# Nanobody mutations against a Streptomyces carrier domain-containing protein

Target, a carrier domain-containing protein from Streptomyces: MTTGPLTGGTTEAGTTAADAAGPYPARIAELWSAALGTPVTAAGHDFFADGGDSFQAALATATVRREWGLEITVQLLIDHPVLREYAERVARLVDER

Starting nanobody, numbered sequentially like the target: QVQLVESGGGVVQPGRSLRLSCAASGSISSFNIIGWYRQAPGKQRELVASIFVLPGRTNYADSVKGRFTISRDNSKNTMYLQMNSLKPEDTAVYYCYALLDYVVGVTDLGIDVYWGQGTQVTVSS

The predicted pose of the binder on its target:
């Protein structure tokens, strides 16, 4: 429920039921950073072109899957390796649950 | 259960070429990612090259771009690594791998990873 506030400009006040989703790009950047062991800060970061390998991709995918209860595989990341695009797909999938 | 068997390693002089093969006991087209890793003495295993099976896109480590080419022959269930302009820093054990990520349930990690036994490549004068 408390997935945190929306992207960057939002304070810690995201507490309504409609706000159960945090800012997807920011949260996914954190999950990618953990899987990669390096900071991911740019919306244009490409998971693979900027150094991610297959196992890090599987780990990042598993973390996103667990975070939002999604039936996704690493194929989503392969198809949408840029952070902004990936986050948009994840947000759509969460809304469609 | 898929088995992967590498071949083609050896000792070569700098500037020469080698071609590694990885034969699979089952279909390589069923995986998400297939490819090659290497591990030099005293270093961590690192990605060399991979194929994202769908849509067939390749990915290379910066250190090998322009010198190495990954390819596959699905009819033979075999992938290849053509290594040109070899350097002493390419000395390593090369492992082929295949990765399948699948959903068993939203709480289960459905990853199957298969590794070959490794083949030694030594680039030395």
């Amino acid at each position: 429920m408390t997935t945190g506030p929306l992207t960057g400009g939002t304070t810690e006040a995201g507490t309504t039921a409609a706000d159960a989703a945090g800012p997807y790009p920011a949260r996914i950047a954190e999950l990618w950073s953990a899987a990669l062991g390096t900071p991911v800060t740019a919306a244009g970061h490409d998971f693979f072109a900027d150094g991610g390998d297959s196992f890090q991709a599987a780990l990042a995918t598993a973390t996103v899957r667990r975070e939002w209860g999604l039936e996704i595989t690493v194929q989503l990341l392969i198809d949408h390796p840029v952070l902004r695009e990936y986050a948009e797909r994840v947000a759509r999938l969460v809304d469609e649950r | 259960q898929v088995q992967l068997v590498e071949s083609g390693g050896g000792v070569v002089q700098p500037g020469r070429s080698l071609r590694l093969s990885c034969a699979a006991s089952g279909s390589i087209s069923s995986f998400n990612i297939i490819g090659w890793y290497r591990q030099a003495p005293g270093k961590q295993r690192e990605l060399v090259a991979s194929i994202f099976v769908l849509p067939g896109r390749t990915n290379y480590a910066d250190s090998v771009k322009g010198r190495f080419t990954i390819s596959r022959d699905n009819s033979k269930n075999t992938m290849y690594l053509q290594m040109n302009s070899l350097k002493p820093e390419d000395t390593a054990v090369y492992y082929c791998y295949a990765l399948l990520d699948y959903v068993v349930g939203v709480t289960d990690l459905g990853i199957d990873v298969y590794w070959g036994q490794g083949t030694q490549v030594t680039v030395s004068s």

All structures and effects on binding are computed predictions, best read as plausible estimates rather than measurements.

## Design 1

With the starting nanobody as the parent sequence, what do Asn59→Thr in CDR2 and Asp101→Glu in CDR3 do?

Result: They are predicted to destabilize the complex severely, leaving no reliable binding mode. Asn59 has no stable contact, but Asp101 forms a salt bridge with target Arg65, packs against Thr73 and Val74, and hydrogen-bonds to the Val74 backbone. Glutamate may be too long for this arrangement.

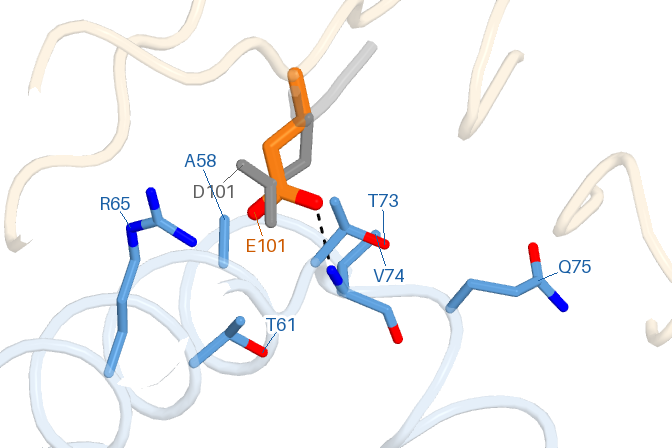
Asp101→Glu near target Arg65, Thr73 and Val74, with the old side chain gray, the new one orange and target residues blue. Dashes in these pictures mark polar contacts in a single prediction; some don't hold up in repeat predictions, and the text doesn't count them.

## Design 2

How does CDR3 respond to Asp101→Arg, Gly105→Lys and Val106→Tyr?

Result: Strong destabilization is predicted, and the nanobody cannot be placed reliably. In the parent sequence, Gly105 has no lasting contact and Val106 rests on target Gly69. Arg101 would face the like-charged target Arg65, a plausible but unisolated cause.

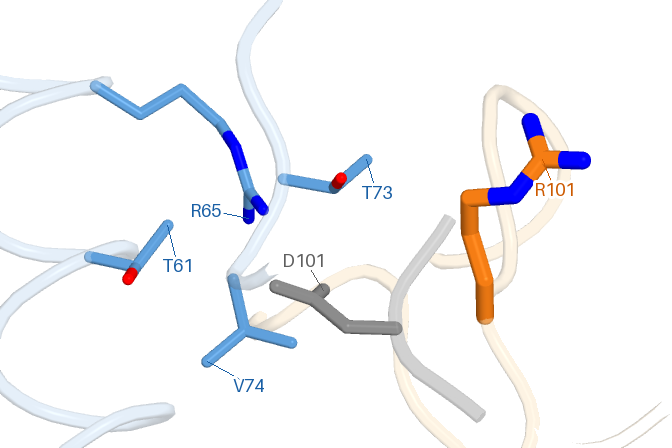
Asp101→Arg overlaid on the parent pose, near target Arg65, Thr73 and Val74.

## Design 3

What does Tyr102→Leu do in CDR3?

Result: Predicted stability is essentially unchanged, so the parent sequence stays. Tyr102 only grazes target Thr73, and leucine has no consistent contact, suggesting the ring contributes little. Binder Leu99 also loses contact with target Phe55.

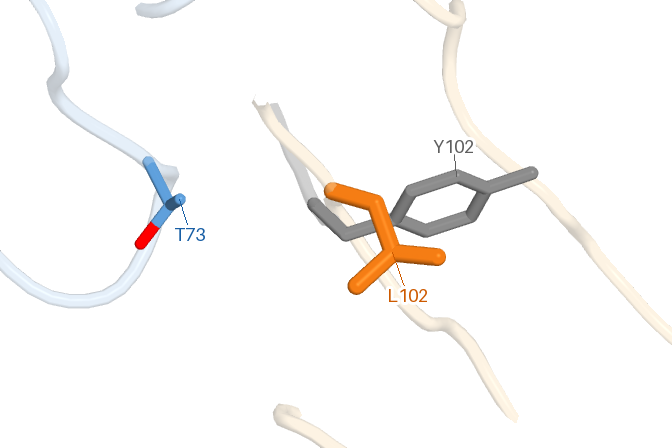
Tyr102→Leu beside target Thr73.

## Design 4

What follows from Asn32→Tyr in CDR1?

Result: This mutation is predicted to destabilize the complex greatly, with no dependable pose. Asn32 sits against target Val74 and hydrogen-bonds to Gln75. A bulky ring probably cannot reproduce the small amide's fit.

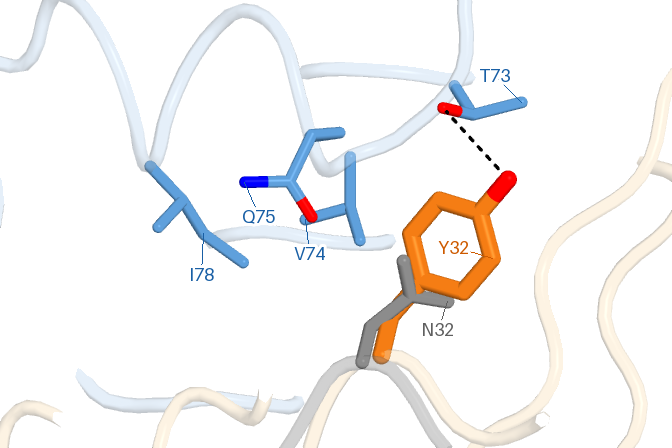
Asn32→Tyr near target Val74, Gln75 and Ile78.

## Design 5

How does the CDR3 mutation Ile111→Asp fare?

Result: The complex is predicted to be far less stable, and its geometry becomes uncertain. Ile111 covers Ala58 on a target helix. Aspartate would put a charge against that methyl group, likely costing both hydration and hydrophobic packing.

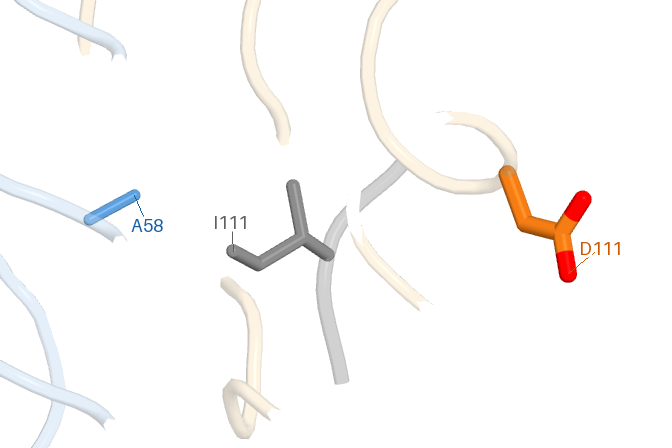
Ile111→Asp overlaid on the parent pose, beside target Ala58.

## Design 6

What happens when Leu54→Arg in CDR2 joins Gly105→Glu and Leu109→Trp in CDR3?

Result: The trio is predicted to stabilize the complex and becomes the parent sequence. Arg54 keeps the backbone hydrogen bond to target Gln75 and adds packing against it. Position 109 shifts from target Ala62 to Arg65, a suitable partner for an aromatic ring, while Glu105 brushes target Glu71.

These gains apparently outweigh two losses: binder Arg57's hydrogen bond to the target Ile78 backbone, and binder Val103's contact with target Ile72. No single mutation can be credited.

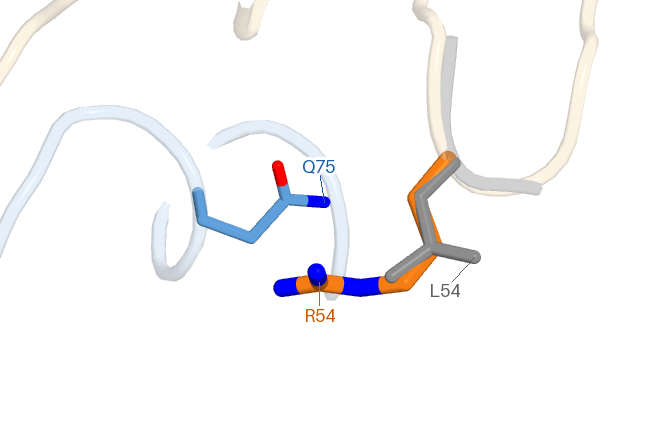
Leu54→Arg beside target Gln75.

## Design 7

What is the effect of Arg57→Lys in CDR2 with Glu105→Lys in CDR3?

Result: Together they are predicted to stabilize the complex, and both carry forward. The contacts explain little: Lys57 loses arginine's faint touch on target Phe48, and position 105 still only skims target Glu71. A positive charge near that glutamate may help.

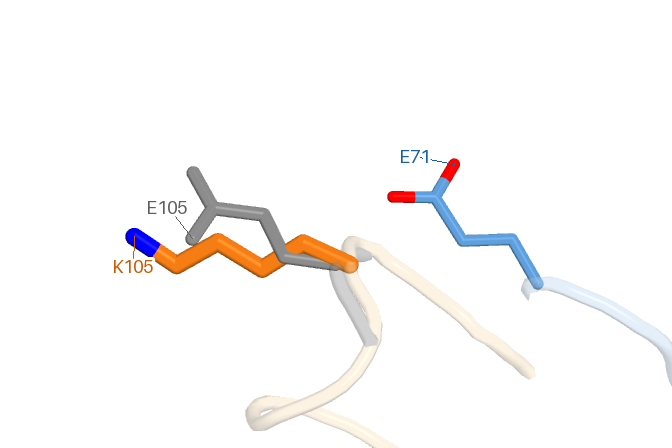
Glu105→Lys beside target Glu71.

## Design 8

How do Asn32→Leu, Arg54→Thr and Asp101→Thr, one in each CDR, affect the complex?

Result: They are predicted to destabilize it sharply, and no credible pose emerges. Leucine cannot make Asn32's hydrogen bond to target Gln75. Neutral threonines cannot replace Asp101's salt bridge to target Arg65, or the one Arg54 now makes with target Asp79. Any of these losses could matter.

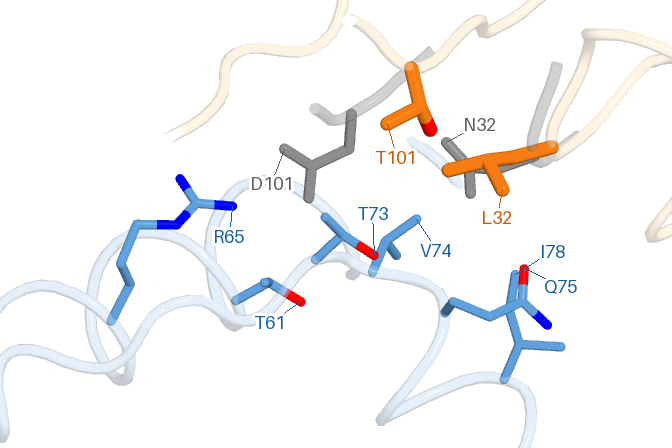
Asn32→Leu and Asp101→Thr overlaid on the parent pose, near target Arg65, Val74 and Gln75.

## Design 9

What does Arg54→Gly do by itself?

Result: It is predicted to destabilize the complex greatly. Position 54 loses target Gln75 and Asp79, including even its backbone hydrogen bond. Since leucine and arginine both hold that bond, glycine's flexibility may unsettle CDR2. Binder Pro55 gains contact with target Ile78, but binder Tyr97 and Leu99 leave target Phe55.

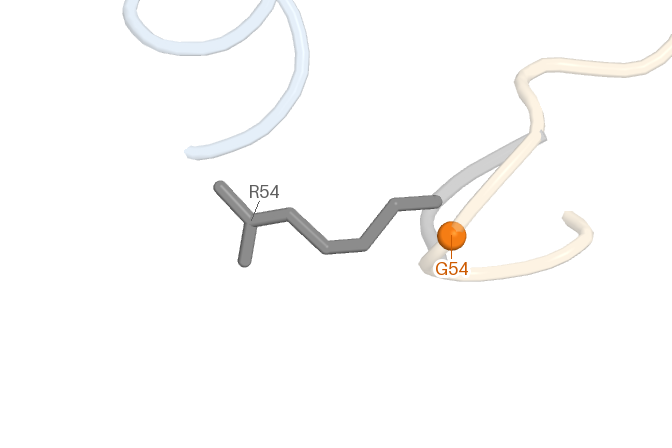
Arg54→Gly with the parent overlaid on the new pose, and no target residue near enough to draw.

## Design 10

What comes of Leu99→Ser and Val113→Tyr in CDR3?

Result: A large loss of stability is predicted, without a trustworthy pose. Both original residues pack against target Phe55, and Leu99 also meets target Ser54. Serine may leave a gap around the ring, while tyrosine may crowd it.

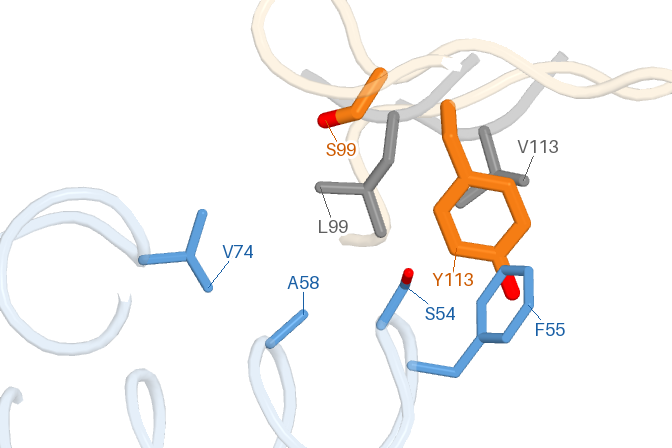
Leu99→Ser and Val113→Tyr overlaid on the parent pose, near target Ser54, Phe55 and Ala58.

## Design 11

How does CDR3 take Leu99→Glu with Val103→Ile?

Result: This pair is predicted to destabilize the complex heavily, leaving the binding mode unresolved. Val103 lies against target Arg65, Glu71 and Thr73, where isoleucine adds just one carbon. A charge at binder position 99, beside target Phe55, seems the likelier problem.

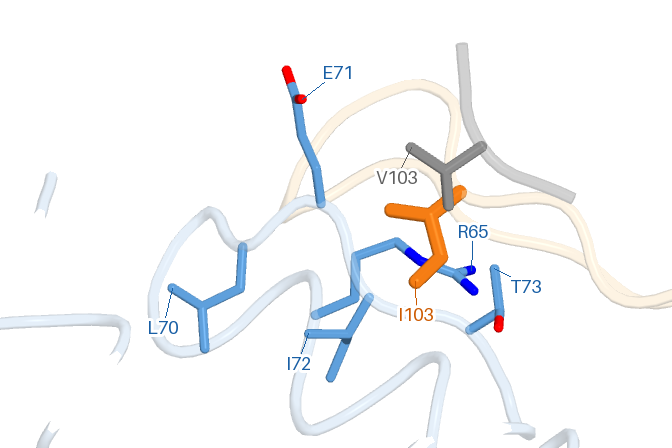
Val103→Ile overlaid on the parent pose, near target Arg65, Glu71 and Thr73.

## Design 12

What do Phe52→Tyr in CDR2 and Tyr102→Leu and Val106→Ile in CDR3 do together?

Result: The prediction is a much less stable complex. Tyr52 retains target Phe48 and Ile78, and Leu102 still grazes target Thr73. Ile106 keeps target Glu71 but loses valine's contacts with Gly69 and Leu70. Binder Val103 and Trp109 also leave target Arg65, and Leu99 leaves target Ser54.

CDR3 may have shifted. Tyr102→Leu alone is neutral in design 3, so suspicion falls on the other two mutations.

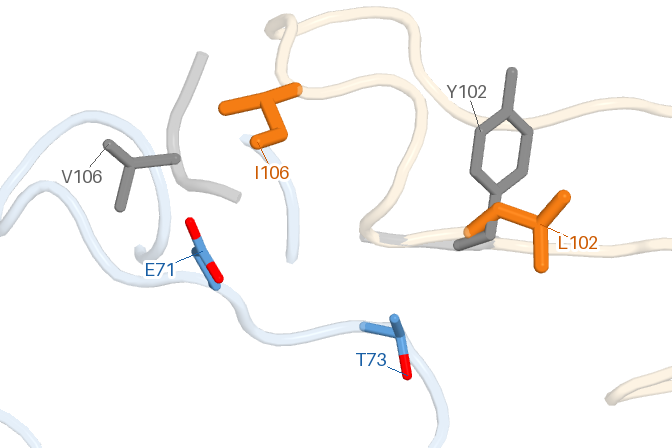
Val106→Ile and Tyr102→Leu near target Glu71 and Thr73, with the parent overlaid on the new pose.

## Design 13

What is the outcome of Val106→Asp?

Result: The mutation is predicted to destabilize the complex. Valine lies along the target loop at Gly69, Leu70 and Glu71, whereas aspartate holds no contact, perhaps because Glu71 repels it. Binder Val103 also loses target Thr73.

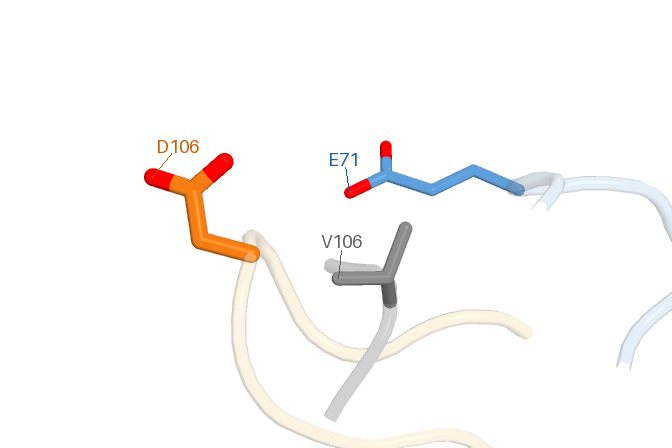
Val106→Asp near target Glu71, with the parent overlaid on the new pose.

## Design 14

How do Arg54→Tyr, Asp101→Glu and Tyr102→Ile combine?

Result: Severe destabilization is predicted, with no well-defined pose. Tyrosine lacks Arg54's charge for pairing with target Asp79, and Glu101 may again overreach target Arg65 and Val74. Position 102, with its marginal contact to target Thr73, probably matters least.

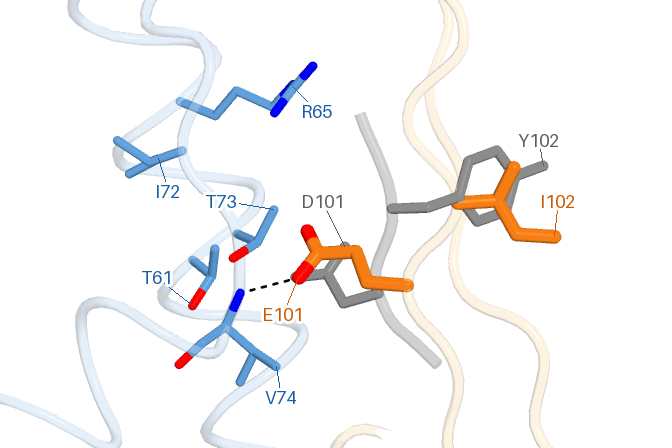
Asp101→Glu and Tyr102→Ile near target Arg65, Thr73 and Val74.

## Design 15

What happens with Asp101→Glu and Trp109→Leu?

Result: They are predicted to destabilize the complex greatly, and placement is again unreliable. Trp109 spans target Ala62 and Arg65, but the starting nanobody docks with leucine there. That points toward Glu101, shared with designs 1 and 14 though never tested alone.

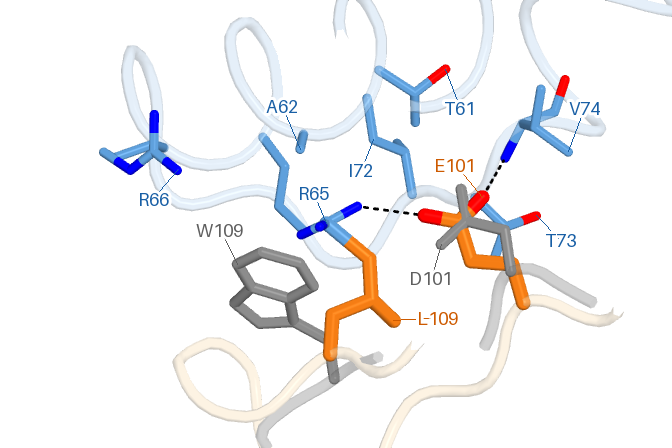
Asp101→Glu and Trp109→Leu near target Ala62, Arg65 and Val74.

## Design 16

What does Ile33→Asp do in CDR1?

Result: It is predicted to stabilize the complex, giving a new parent sequence. Isoleucine packs against target Ser54 and Ile78; aspartate gives up Ile78 but hydrogen-bonds to Ser54. Binder Tyr97 loses its own hydrogen bond and packing with that serine, and Val103 loses target Arg65. The short carboxylate may simply be a better partner for the serine.

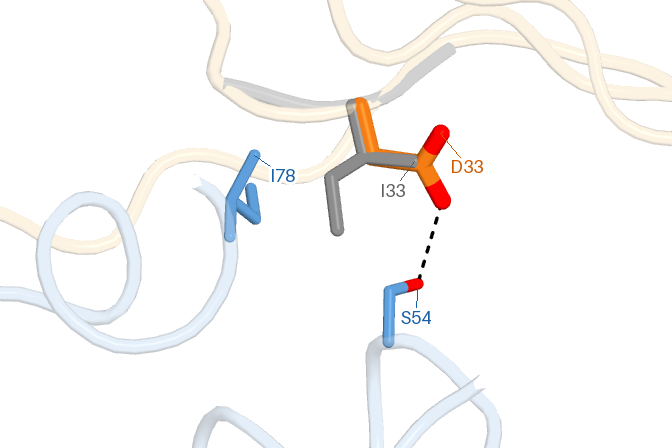
Ile33→Asp near target Ser54 and Ile78.

## Design 17

What follows from Asp33→Tyr, Leu99→Asn and Val103→Lys?

Result: Predicted stability falls steeply, and no convincing pose remains. Bulky tyrosine may disrupt Asp33's hydrogen bond to target Ser54. Polar asparagine seems a poor substitute for Leu99 against target Ser54, Phe55 and Ala58, and lysine may not fit Val103's place beside target Glu71 and Thr73. Their effects cannot be separated.

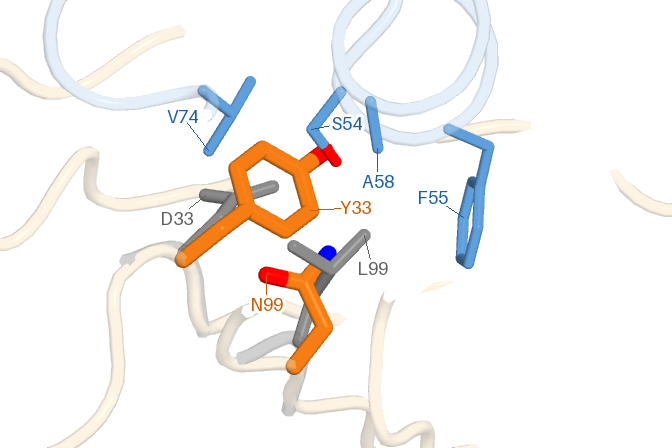
Leu99→Asn and Asp33→Tyr overlaid on the parent pose, near target Ser54, Phe55 and Ala58.

## Design 18

How does Phe52→Leu in CDR2 fare?

Result: This single mutation is predicted to destabilize the complex greatly. Phenylalanine reaches both target Phe48 and Ile78, while leucine reaches only Ile78. The contact between the two aromatic rings therefore appears important.

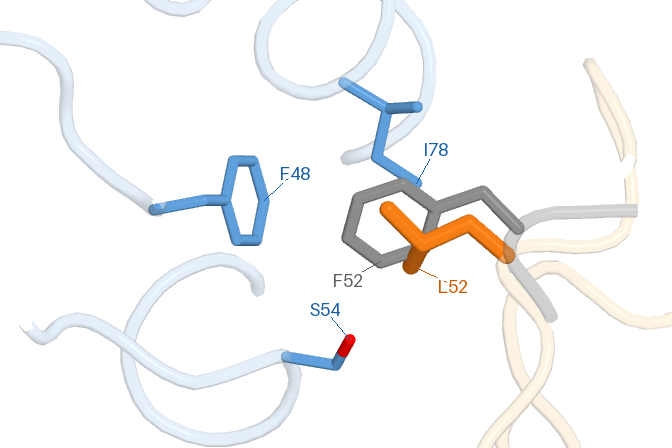
Phe52→Leu near target Phe48, Ser54 and Ile78.

## Design 19

What is the effect of Lys57→Arg with Val106→Asp?

Result: The pair is predicted to destabilize the complex, so the parent sequence stands. Unlike lysine, Arg57 brushes target Asp46, Phe48, Ala49 and Pro81. Asp106 gives up valine's loop packing and only skims target Glu71, echoing design 13.

Binder Arg54 regains a salt bridge to target Asp79, absent in this parent, but loses a hydrogen bond to Gln75. Binder Val103 and Ile111 lose target Thr73 and Ala58, respectively.

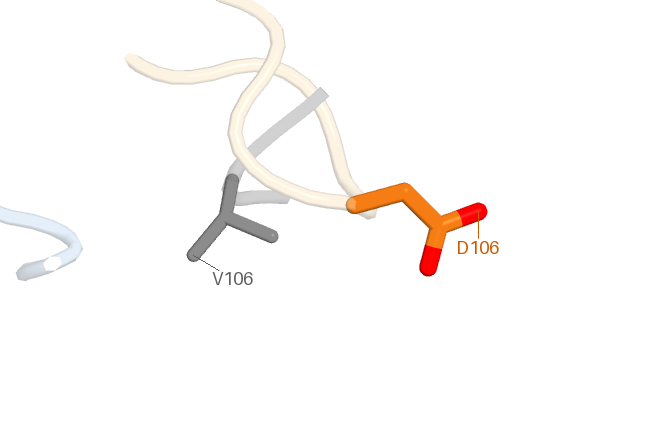
Val106→Asp with the parent overlaid on the new pose, and no target residue near enough to draw.

## What the predictions favor

Design 16 is the best overall, with a confidently modelled interface and much greater predicted stability than the starting complex. It carries Ile33→Asp, Leu54→Arg, Arg57→Lys, Gly105→Lys and Leu109→Trp.

Final nanobody: QVQLVESGGGVVQPGRSLRLSCAASGSISSFNDIGWYRQAPGKQRELVASIFVRPGKTNYADSVKGRFTISRDNSKNTMYLQMNSLKPEDTAVYYCYALLDYVVKVTDWGIDVYWGQGTQVTVSS

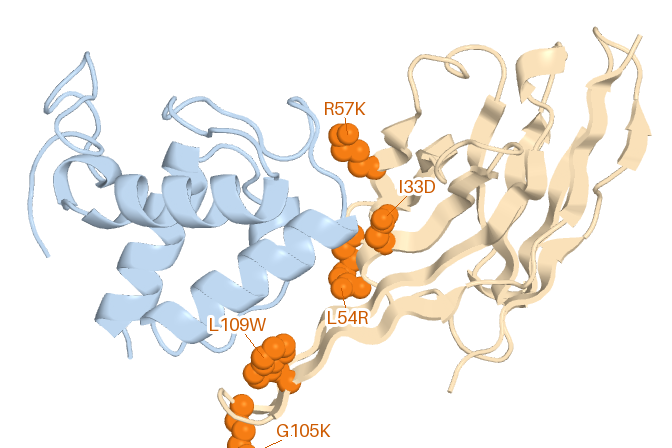
The final complex, with the target pale blue, the nanobody pale orange and side chains that differ from the start as orange spheres.

The predictions favor hydrophobic cover for target Phe55 and Ala58, supplied by binder Tyr97, Leu99, Ile111, Val113 and framework residues Tyr37 and Trp115. Target Phe48 and Ile78 suit phenylalanine at binder position 52. Valines at binder positions 103 and 106 fit the target loop from Gly69 to Thr73, while Trp109 covers target Ala62 and Arg65.

Short polar side chains are favored at three binder positions: Asn32 for target Gln75, Asp33 for target Ser54, and Asp101 for target Arg65 and the Val74 backbone. Binder Arg54 adds hydrogen bonds to target Gln75. The lysines at binder positions 57 and 105 are supported only as a pair, and position 102 tolerates leucine.

In the binder, the predictions argue against tyrosine at 32, leucine at 52, glycine at 54, and aspartate at 106 or 111. They also discourage polar residues at 99 and any replacement of Asp101, even by glutamate, although that evidence comes only from combined mutations.